A tryptophan on one of the target's helices is the landmark of this site, which continues across leucines, prolines and another tryptophan, with arginines alongside. The target is a DUF3291 domain-containing protein from Thermomonosporaceae, and the binder is a two-helix minibinder of 64 residues. All structures and binding effects here come from computation, not experiment.

Target sequence: MEIPWSSTGHRETGATALVMASRFQLKTPWRAPAFLLHSLRLWRQARRAPGALGVSLRARPLRGTFWTLSAWTDHEALYRYARTDPHGAVMRKIRPWTRDAQFRFWELPVIDLPRDRNAAAALWEEADRHLALPFSPRRAA

Starting binder: MTEEEEKKLLSEVIKAVLEQLTPDYYELLEMARGGSKKAKKKRKKITKEWAKAYNGLVEFRRSL

The two are predicted to dock like this:
Amino acid sequence: MEIPWSSTGHRETGATALVMASRFQLKTPWRAPAFLLHSLRLWRQARRAPGALGVSLRARPLRGTFWTLSAWTDHEALYRYARTDPHGAVMRKIRPWTRDAQFRFWELPVIDLPRDRNAAAALWEEADRHLALPFSPRRAA
Amino acid sequence: MTEEEEKKLLSEVIKAVLEQLTPDYYELLEMARGGSKKAKKKRKKITKEWAKAYNGLVEFRRSL
């Protein structure tokens, strides 16, 4: 299950973008529909956030596994989004449902970001490499 | 992408999610089968949480 990559249409002229990928593993899969609802709300929030360049989601609800992928003009844009409700409230709500979460950050030239959904497969493959290497279960900070 | 195109995309994604949630629900109930009081309580909790989230997705889609 995937929400395909979508550019926000609002672009800063920065030379590099901050890319963030995350993986959440739920303790129980029966929380997955509630997690999906919250994820869609956060997707909408991210698309509207100042400095957001693009967003995509992936999910395996029966396994209780969720992935996010987003790109930002800088760290401050991402941190503003993360500190702003509903994101903050959602994170507090899902914490007791979450077995572990993993977050990865890297930089990419803005020109190399996908312009449409068809170009996003390579960025997801890069995200999967970041999330798989060196894989160690840790609590989200 | 226009605001209308974004709403259409999100509406289509939510529809696909809702369609997948029904078979996933019945699979979870099958995994929690049994006649014990504990198993019955677990299935009741699954049903309650699934219905609440399902209805939340329906309302979110309608609000677009």
């Amino acid at each position: 299950m995937e929400i395909p990559w979508s550019s926000t249409g609002h672009r800063e002229t920065g030379a590099t973008a901050l890319v963030m990928a995350s993986r959440f593993q739920l303790k129980t899969p029966w929380r997955a529909p509630a997690f999906l609802l919250h994820s869609l709300r956060l997707w909408r929030q991210a698309r509207r956030a100042p400095g957001a360049l693009g967003v995509s989601l992936r999910a395996r609800p029966l396994r209780g596994t969720f992935w996010t992928l987003s790109a930002w003009t800088d760290h401050e844009a991402l941190y503003r989004y993360a500190r702003t409700d509903p994101h903050g409230a959602v994170m507090r709500k899902i914490r007791p449902w979450t077995r572990d979460a993993q977050f990865r950050f890297w930089e990419l030239p803005v020109i190399d970001l996908p312009r449409d959904r068809n170009a996003a497969a390579a960025l997801w493959e890069e995200a999967d490499r970041h999330l798989a290497l060196p894989f160690s279960p840790r609590r989200a900070a | 992408m226009t605001e209308e195109e974004e709403k259409k995309l999100l509406s289509e994604v939510i529809k696909a999610v809702l369609e997948q949630l029904t078979p996933d629900y019945y699979e979870l109930l099958e995994m929690a089968r049994g006649g014990s009081k504990k198993a019955k309580k677990k299935r009741k909790k699954i049903t309650k949480e699934w219905a609440k989230a399902y209805n939340g997705l329906v309302e979110f889609r309608r609000s677009l």

Each mutant is made from, and compared with, the parent, meaning the best design so far. Edits are always in the binder.

What does F60W do on helix 2, where the phenylalanine lies against target L37, L40, R41 and R44?

Computed binding holds level, so the parent stays. The tryptophan keeps L37, L40 and R41 but not R44, and the larger ring appears to add nothing here.

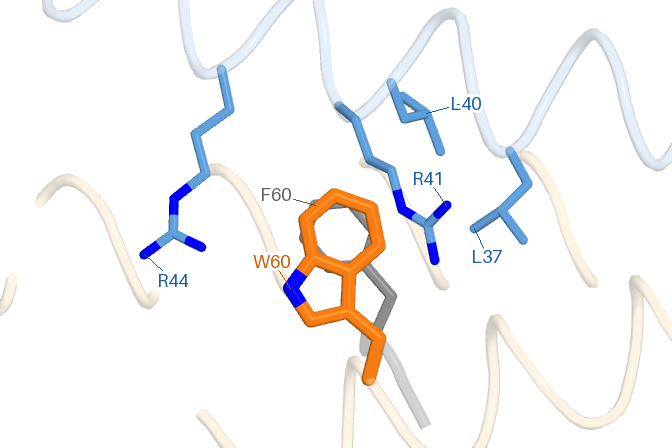
F60W beside target L37, L40, R41 and R44, with the old side chain gray, the new one orange and the target's residues blue. The close-ups each come from a single predicted structure, whose polar contacts are dashed; the discussion ignores those that don't recur across predictions.

What about M1R/E6M, where binder M1 grazes target S6 and binder E6 forms a salt bridge with target R47?

Computed binding goes down, and the mutant has no reliable placement. Removing an acid and adding a base may suit this arginine-rich surface poorly, though neither edit can be blamed alone.

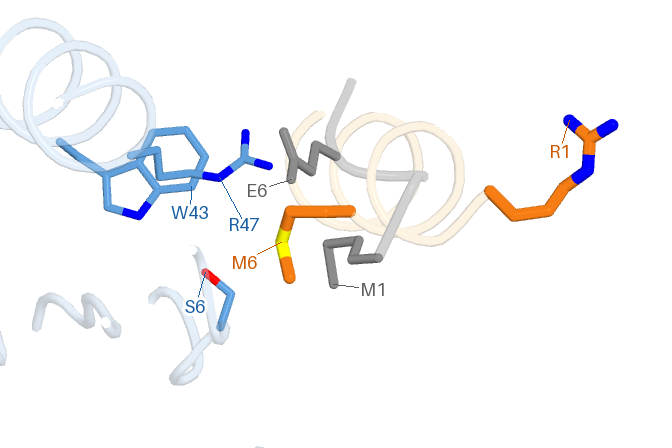
M1R/E6M with target S6, W43 and R47.

How does D24L fare, replacing a helix 1 aspartate that rests on target L62?

The model finds it about as likely to bind as the parent. The leucine reaches target P61 as well as L62, but binder V17 loses target M1 and binder W50 loses target W30, which may cancel the benefit.

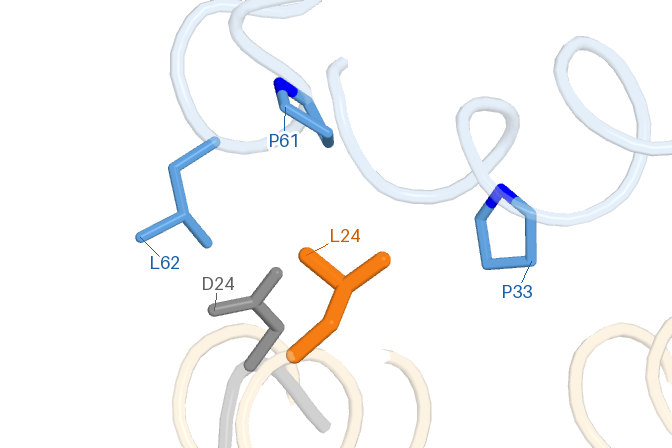
D24L near target P33, P61 and L62.

Binder L9 touches target P4, and binder Q20 touches target M1. What follows from L9V/Q20Y?

A steep fall in computed binding follows, with no dependable complex to inspect. Valine is shorter and less suited to a helix than leucine, while tyrosine is bulkier than glutamine, so either could disturb helix 1's fit.

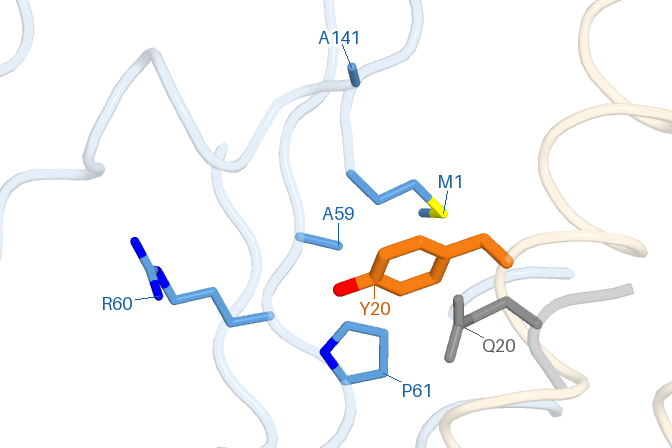
Q20Y with target M1, A59, R60, P61 and A141.

What happens with V13L/D24I, at positions that contact target I3 and L62, respectively?

Computed binding hardly moves. The isoleucine keeps L62, while the leucine only brushes target E2 and I3. Binder L10, V17 and L57 gain contacts as Q20 and L28 lose theirs, suggesting a rearrangement without net benefit.

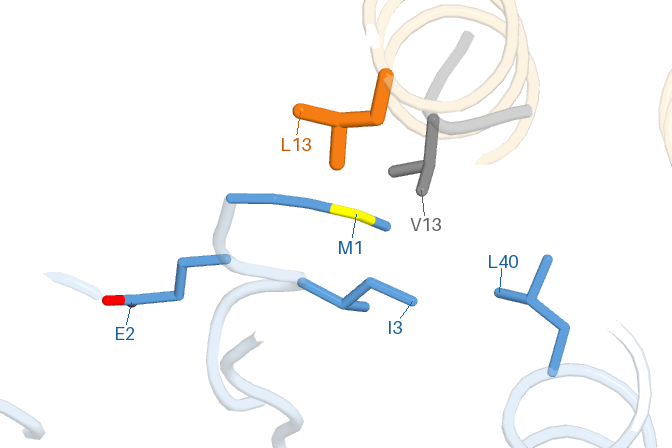
V13L among target M1, E2, I3 and L40.

And L9P/F60Y, which changes the leucine on target P4 and the ring on target L37, L40, R41 and R44?

By the model, this mutant is far less likely to bind, and its position is uncertain. Proline lacks the backbone hydrogen that a helix uses for hydrogen bonding, making it the likelier culprit, although the pair does not separate the edits.

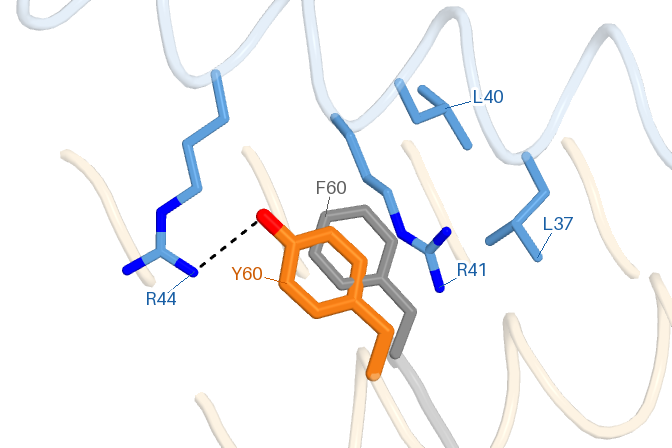
F60Y with target L37, L40, R41 and R44.

Binder V13 sits on target I3, and binder A53 on target P33 and A34. What does V13L/A53K bring?

Computed binding drops sharply, and no trustworthy arrangement emerges. Since V13L is tolerated alongside D24I, suspicion falls on the lysine, which may be too long for a spot where helix 2 runs close to the target.

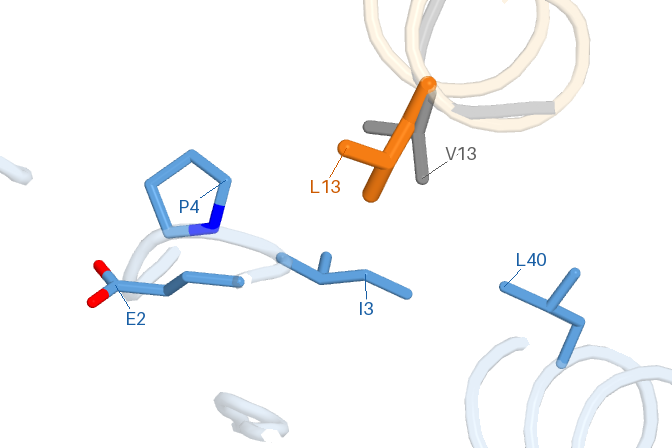
V13L, laid onto the parent's pose, with target E2, I3, P4 and L40.

How does F60E compare, putting an acid where the ring meets target L37, L40, R41 and R44?

It is less likely to bind, by the model, which cannot place it with confidence. Glutamate could in principle pair with the arginines, but covering the leucines probably matters more.

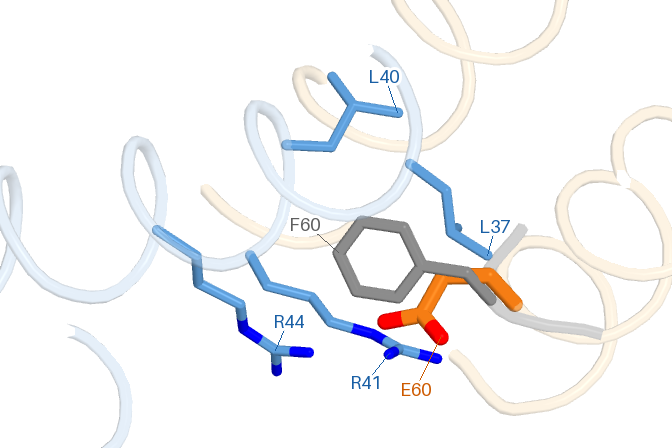
F60E beside target L37, L40, R41 and R44.

What is the effect of L57K, at a helix 2 leucine that leans on target L37?

Computed binding goes far down. There is no reliable structure, but a plausible reason is that lysine trades a leucine-to-leucine contact for a charge on a greasy patch bordered by arginines.

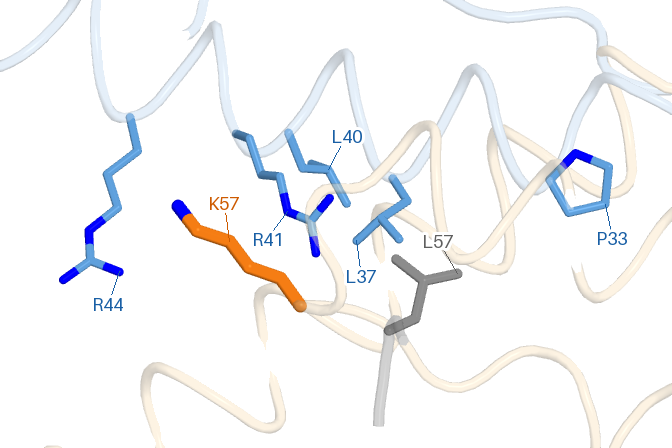
L57K, laid onto the parent's pose, with target P33, L37, L40, R41 and R44.

Binder V13 contacts target I3, while binder K45 lies on target W30, near the like charge of R31. What comes of V13I/K45R?

Computed binding goes up strongly, and this mutant becomes the parent. The isoleucine stays on I3 and the arginine on W30, with the close approach to R31 gone. Fuller hydrophobic packing or eased repulsion could be responsible, and this pair alone cannot say which.

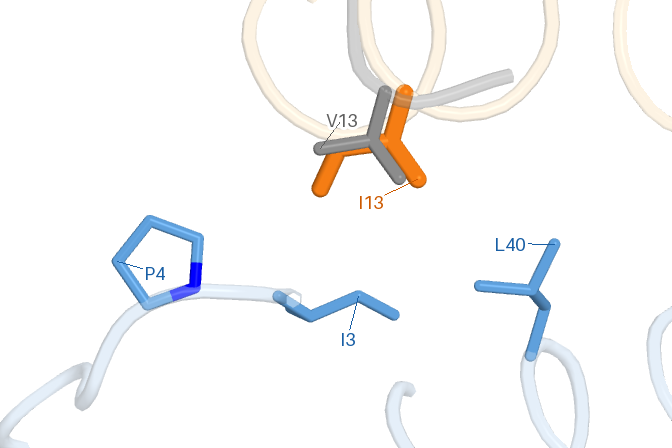
V13I with target I3, P4 and L40.

What does K42L/F60W do, with binder K42 on target W30 and binder F60 on target L37, L40, R41 and R44?

The model makes it more likely to bind, and both edits are carried forward. The leucine keeps W30 and the tryptophan keeps all but R44, while binder L10, L28 and I46 lose contacts. Leucine may be a better partner for W30's ring. F60W alone is neutral in the starting design, which points toward K42L, but the parent differs here.

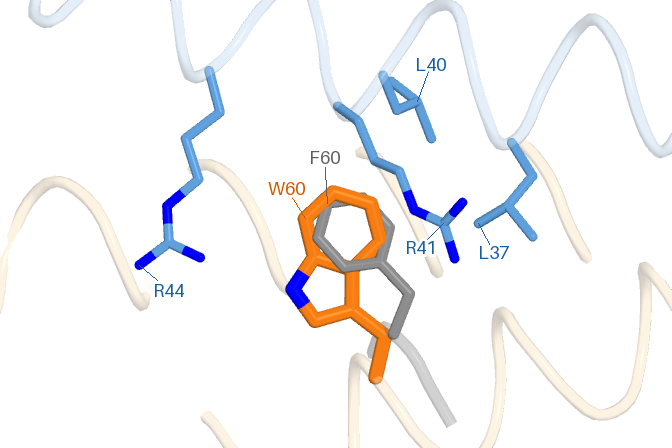
F60W against target L37, L40, R41 and R44.

What about A53G, which removes the methyl group resting on target P33?

Computed binding rises by a large margin, giving a new parent. The glycine only skims target P33 and A34, but binder V17 now meets target M1, binder L21 meets P61 and binder I46 regains W30. Glycine usually costs helix stability, yet here it may let the surfaces settle closer, which also fits the poor showing of the mutant with lysine at this position.

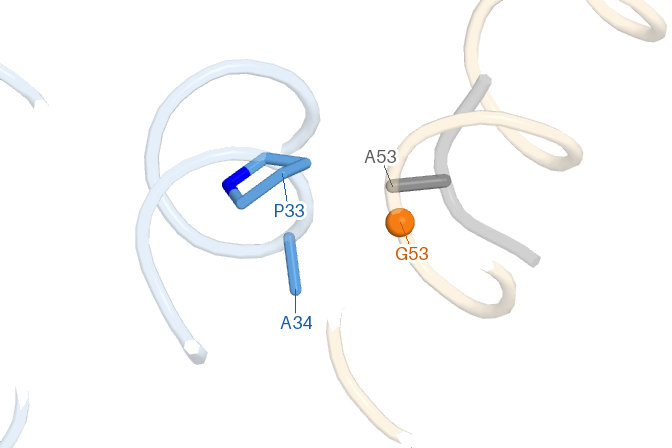
A53G next to target P33 and A34.

Binder R33, in the loop, has no lasting target contact, and binder R45 lies on target W30. How does R33K/R45K fare?

Computed binding is essentially unchanged, and the parent stands. K33 likewise makes no steady contact, K45 keeps W30 while again approaching target R31, and binder W50 adds target A32. Restoring the lysine costs little, which suggests that V13I matters more in the earlier pair.

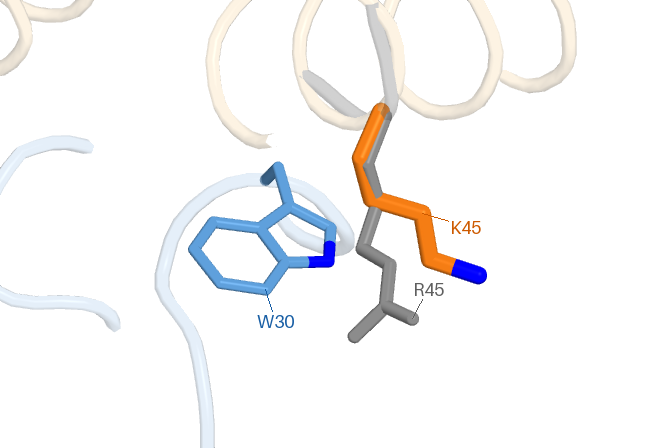
R45K beside target W30.

What happens with M1V/R45E, where binder M1 now rests on target R47 and binder R45 on target W30?

This mutant is neither more nor less likely to bind, by the model. The valine scarcely reaches R47, and the glutamate still lies on W30. Position 45 thus seems to accept either charge, perhaps because the side chain's carbon stem makes the contact.

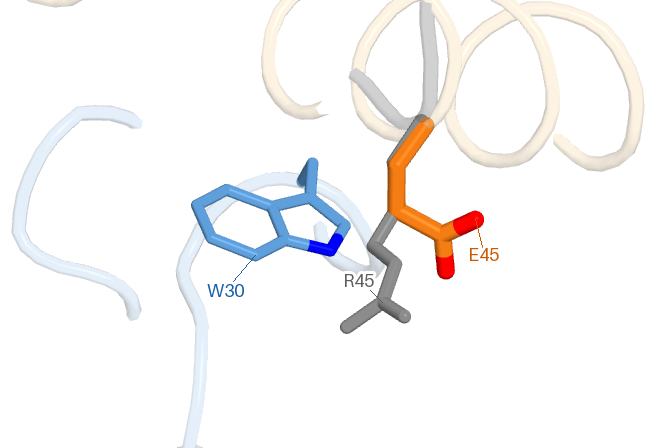
R45E beside target W30.

Binder I13 touches target I3, L40 and W43, and binder E27 touches target L62. What does I13M/E27Q change?

Computed binding stays about level. The methionine holds I3 and W43 but not L40, the glutamine keeps L62, and binder R45 comes near target R31. Apparently methionine can stand in at 13, and position 27 does not need a charge.

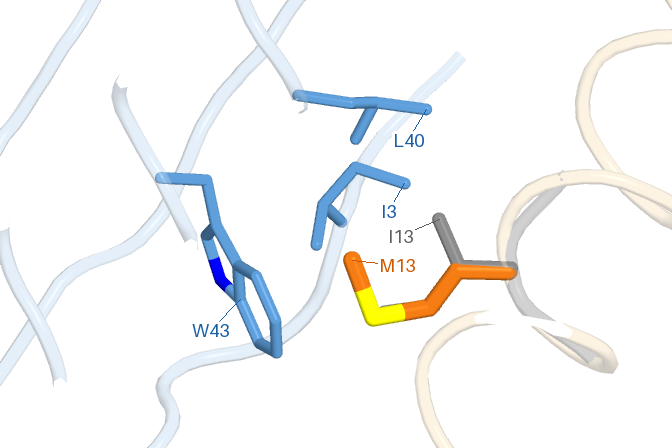
I13M among target I3, L40 and W43.

And G56V, at a helix 2 glycine that only grazes target L37?

The model sees no real difference in binding. The valine settles against L37 and binder W50 picks up target A32, so there seems to be room for a side chain, but the added contacts bring no evident reward.

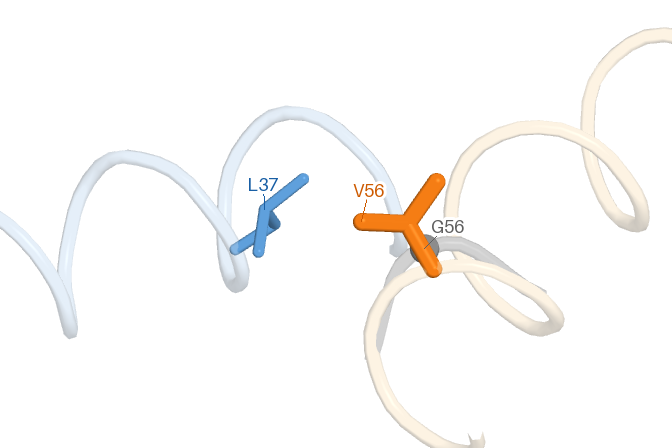
G56V next to target L37.

What comes of L28M/W60Y, with binder L28 on target P29 and W30, and binder W60 on target L37, L40, R41 and R44?

Computed binding remains much the same, so neither edit is kept. The methionine adds target L62, while the tyrosine retains only L37 and R41. Binder V17 loses target L36, but binder L10 takes up L40 and R44, and binder E6 forms a salt bridge with R44, possibly making up for the smaller ring.

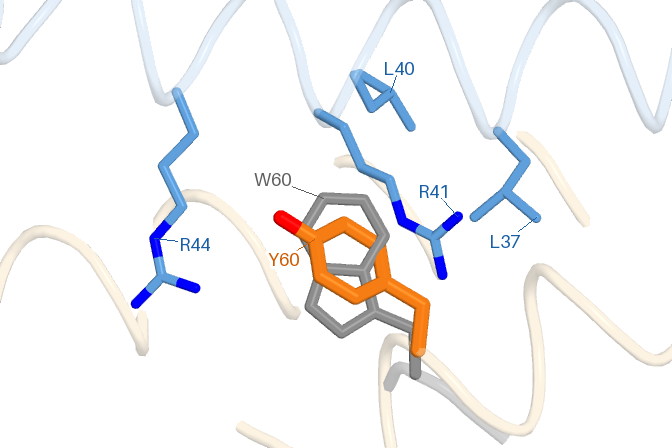
W60Y with target L37, L40, R41 and R44.

Which design ranks highest overall?

It is V13I/K42L/K45R/A53G/F60W, which by the model is far more likely to bind than the start and has a confidently predicted interface.

Its sequence: MTEEEEKKLLSEIIKAVLEQLTPDYYELLEMARGGSKKAKKLRKRITKEWAKGYNGLVEWRRSL

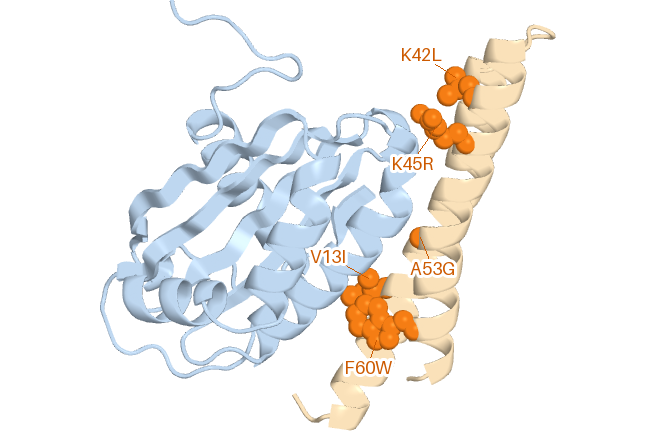
The whole final complex, with the target pale blue, the binder pale orange and side chains that differ from the start as orange spheres.

What does this target want from a binder?

The predictions favor a broad hydrophobic face. Binder L28, L42, R45, I46, E49 and W50 surround target W30, while binder L9, L10 and I13 cover target W43, and binder V17 and L21 meet target L36. Binder E6 and E49 form salt bridges with target R48 and R31.

The favored side chains are isoleucine or methionine at 13, leucine at 42, glycine at 53, leucine at 57 and an aromatic ring at 60, though the evidence for 13 and 42 comes from paired edits. Positions 24, 27, 28, 45 and 56 tolerate the alternatives tried.

The predictions argue against charge on the target's leucine patch, as with L57K or F60E. With less certainty about the individual edits, they also disfavor a long side chain at 53, proline or valine at 9, tyrosine at 20, and losing the acid at 6 while adding a base at 1.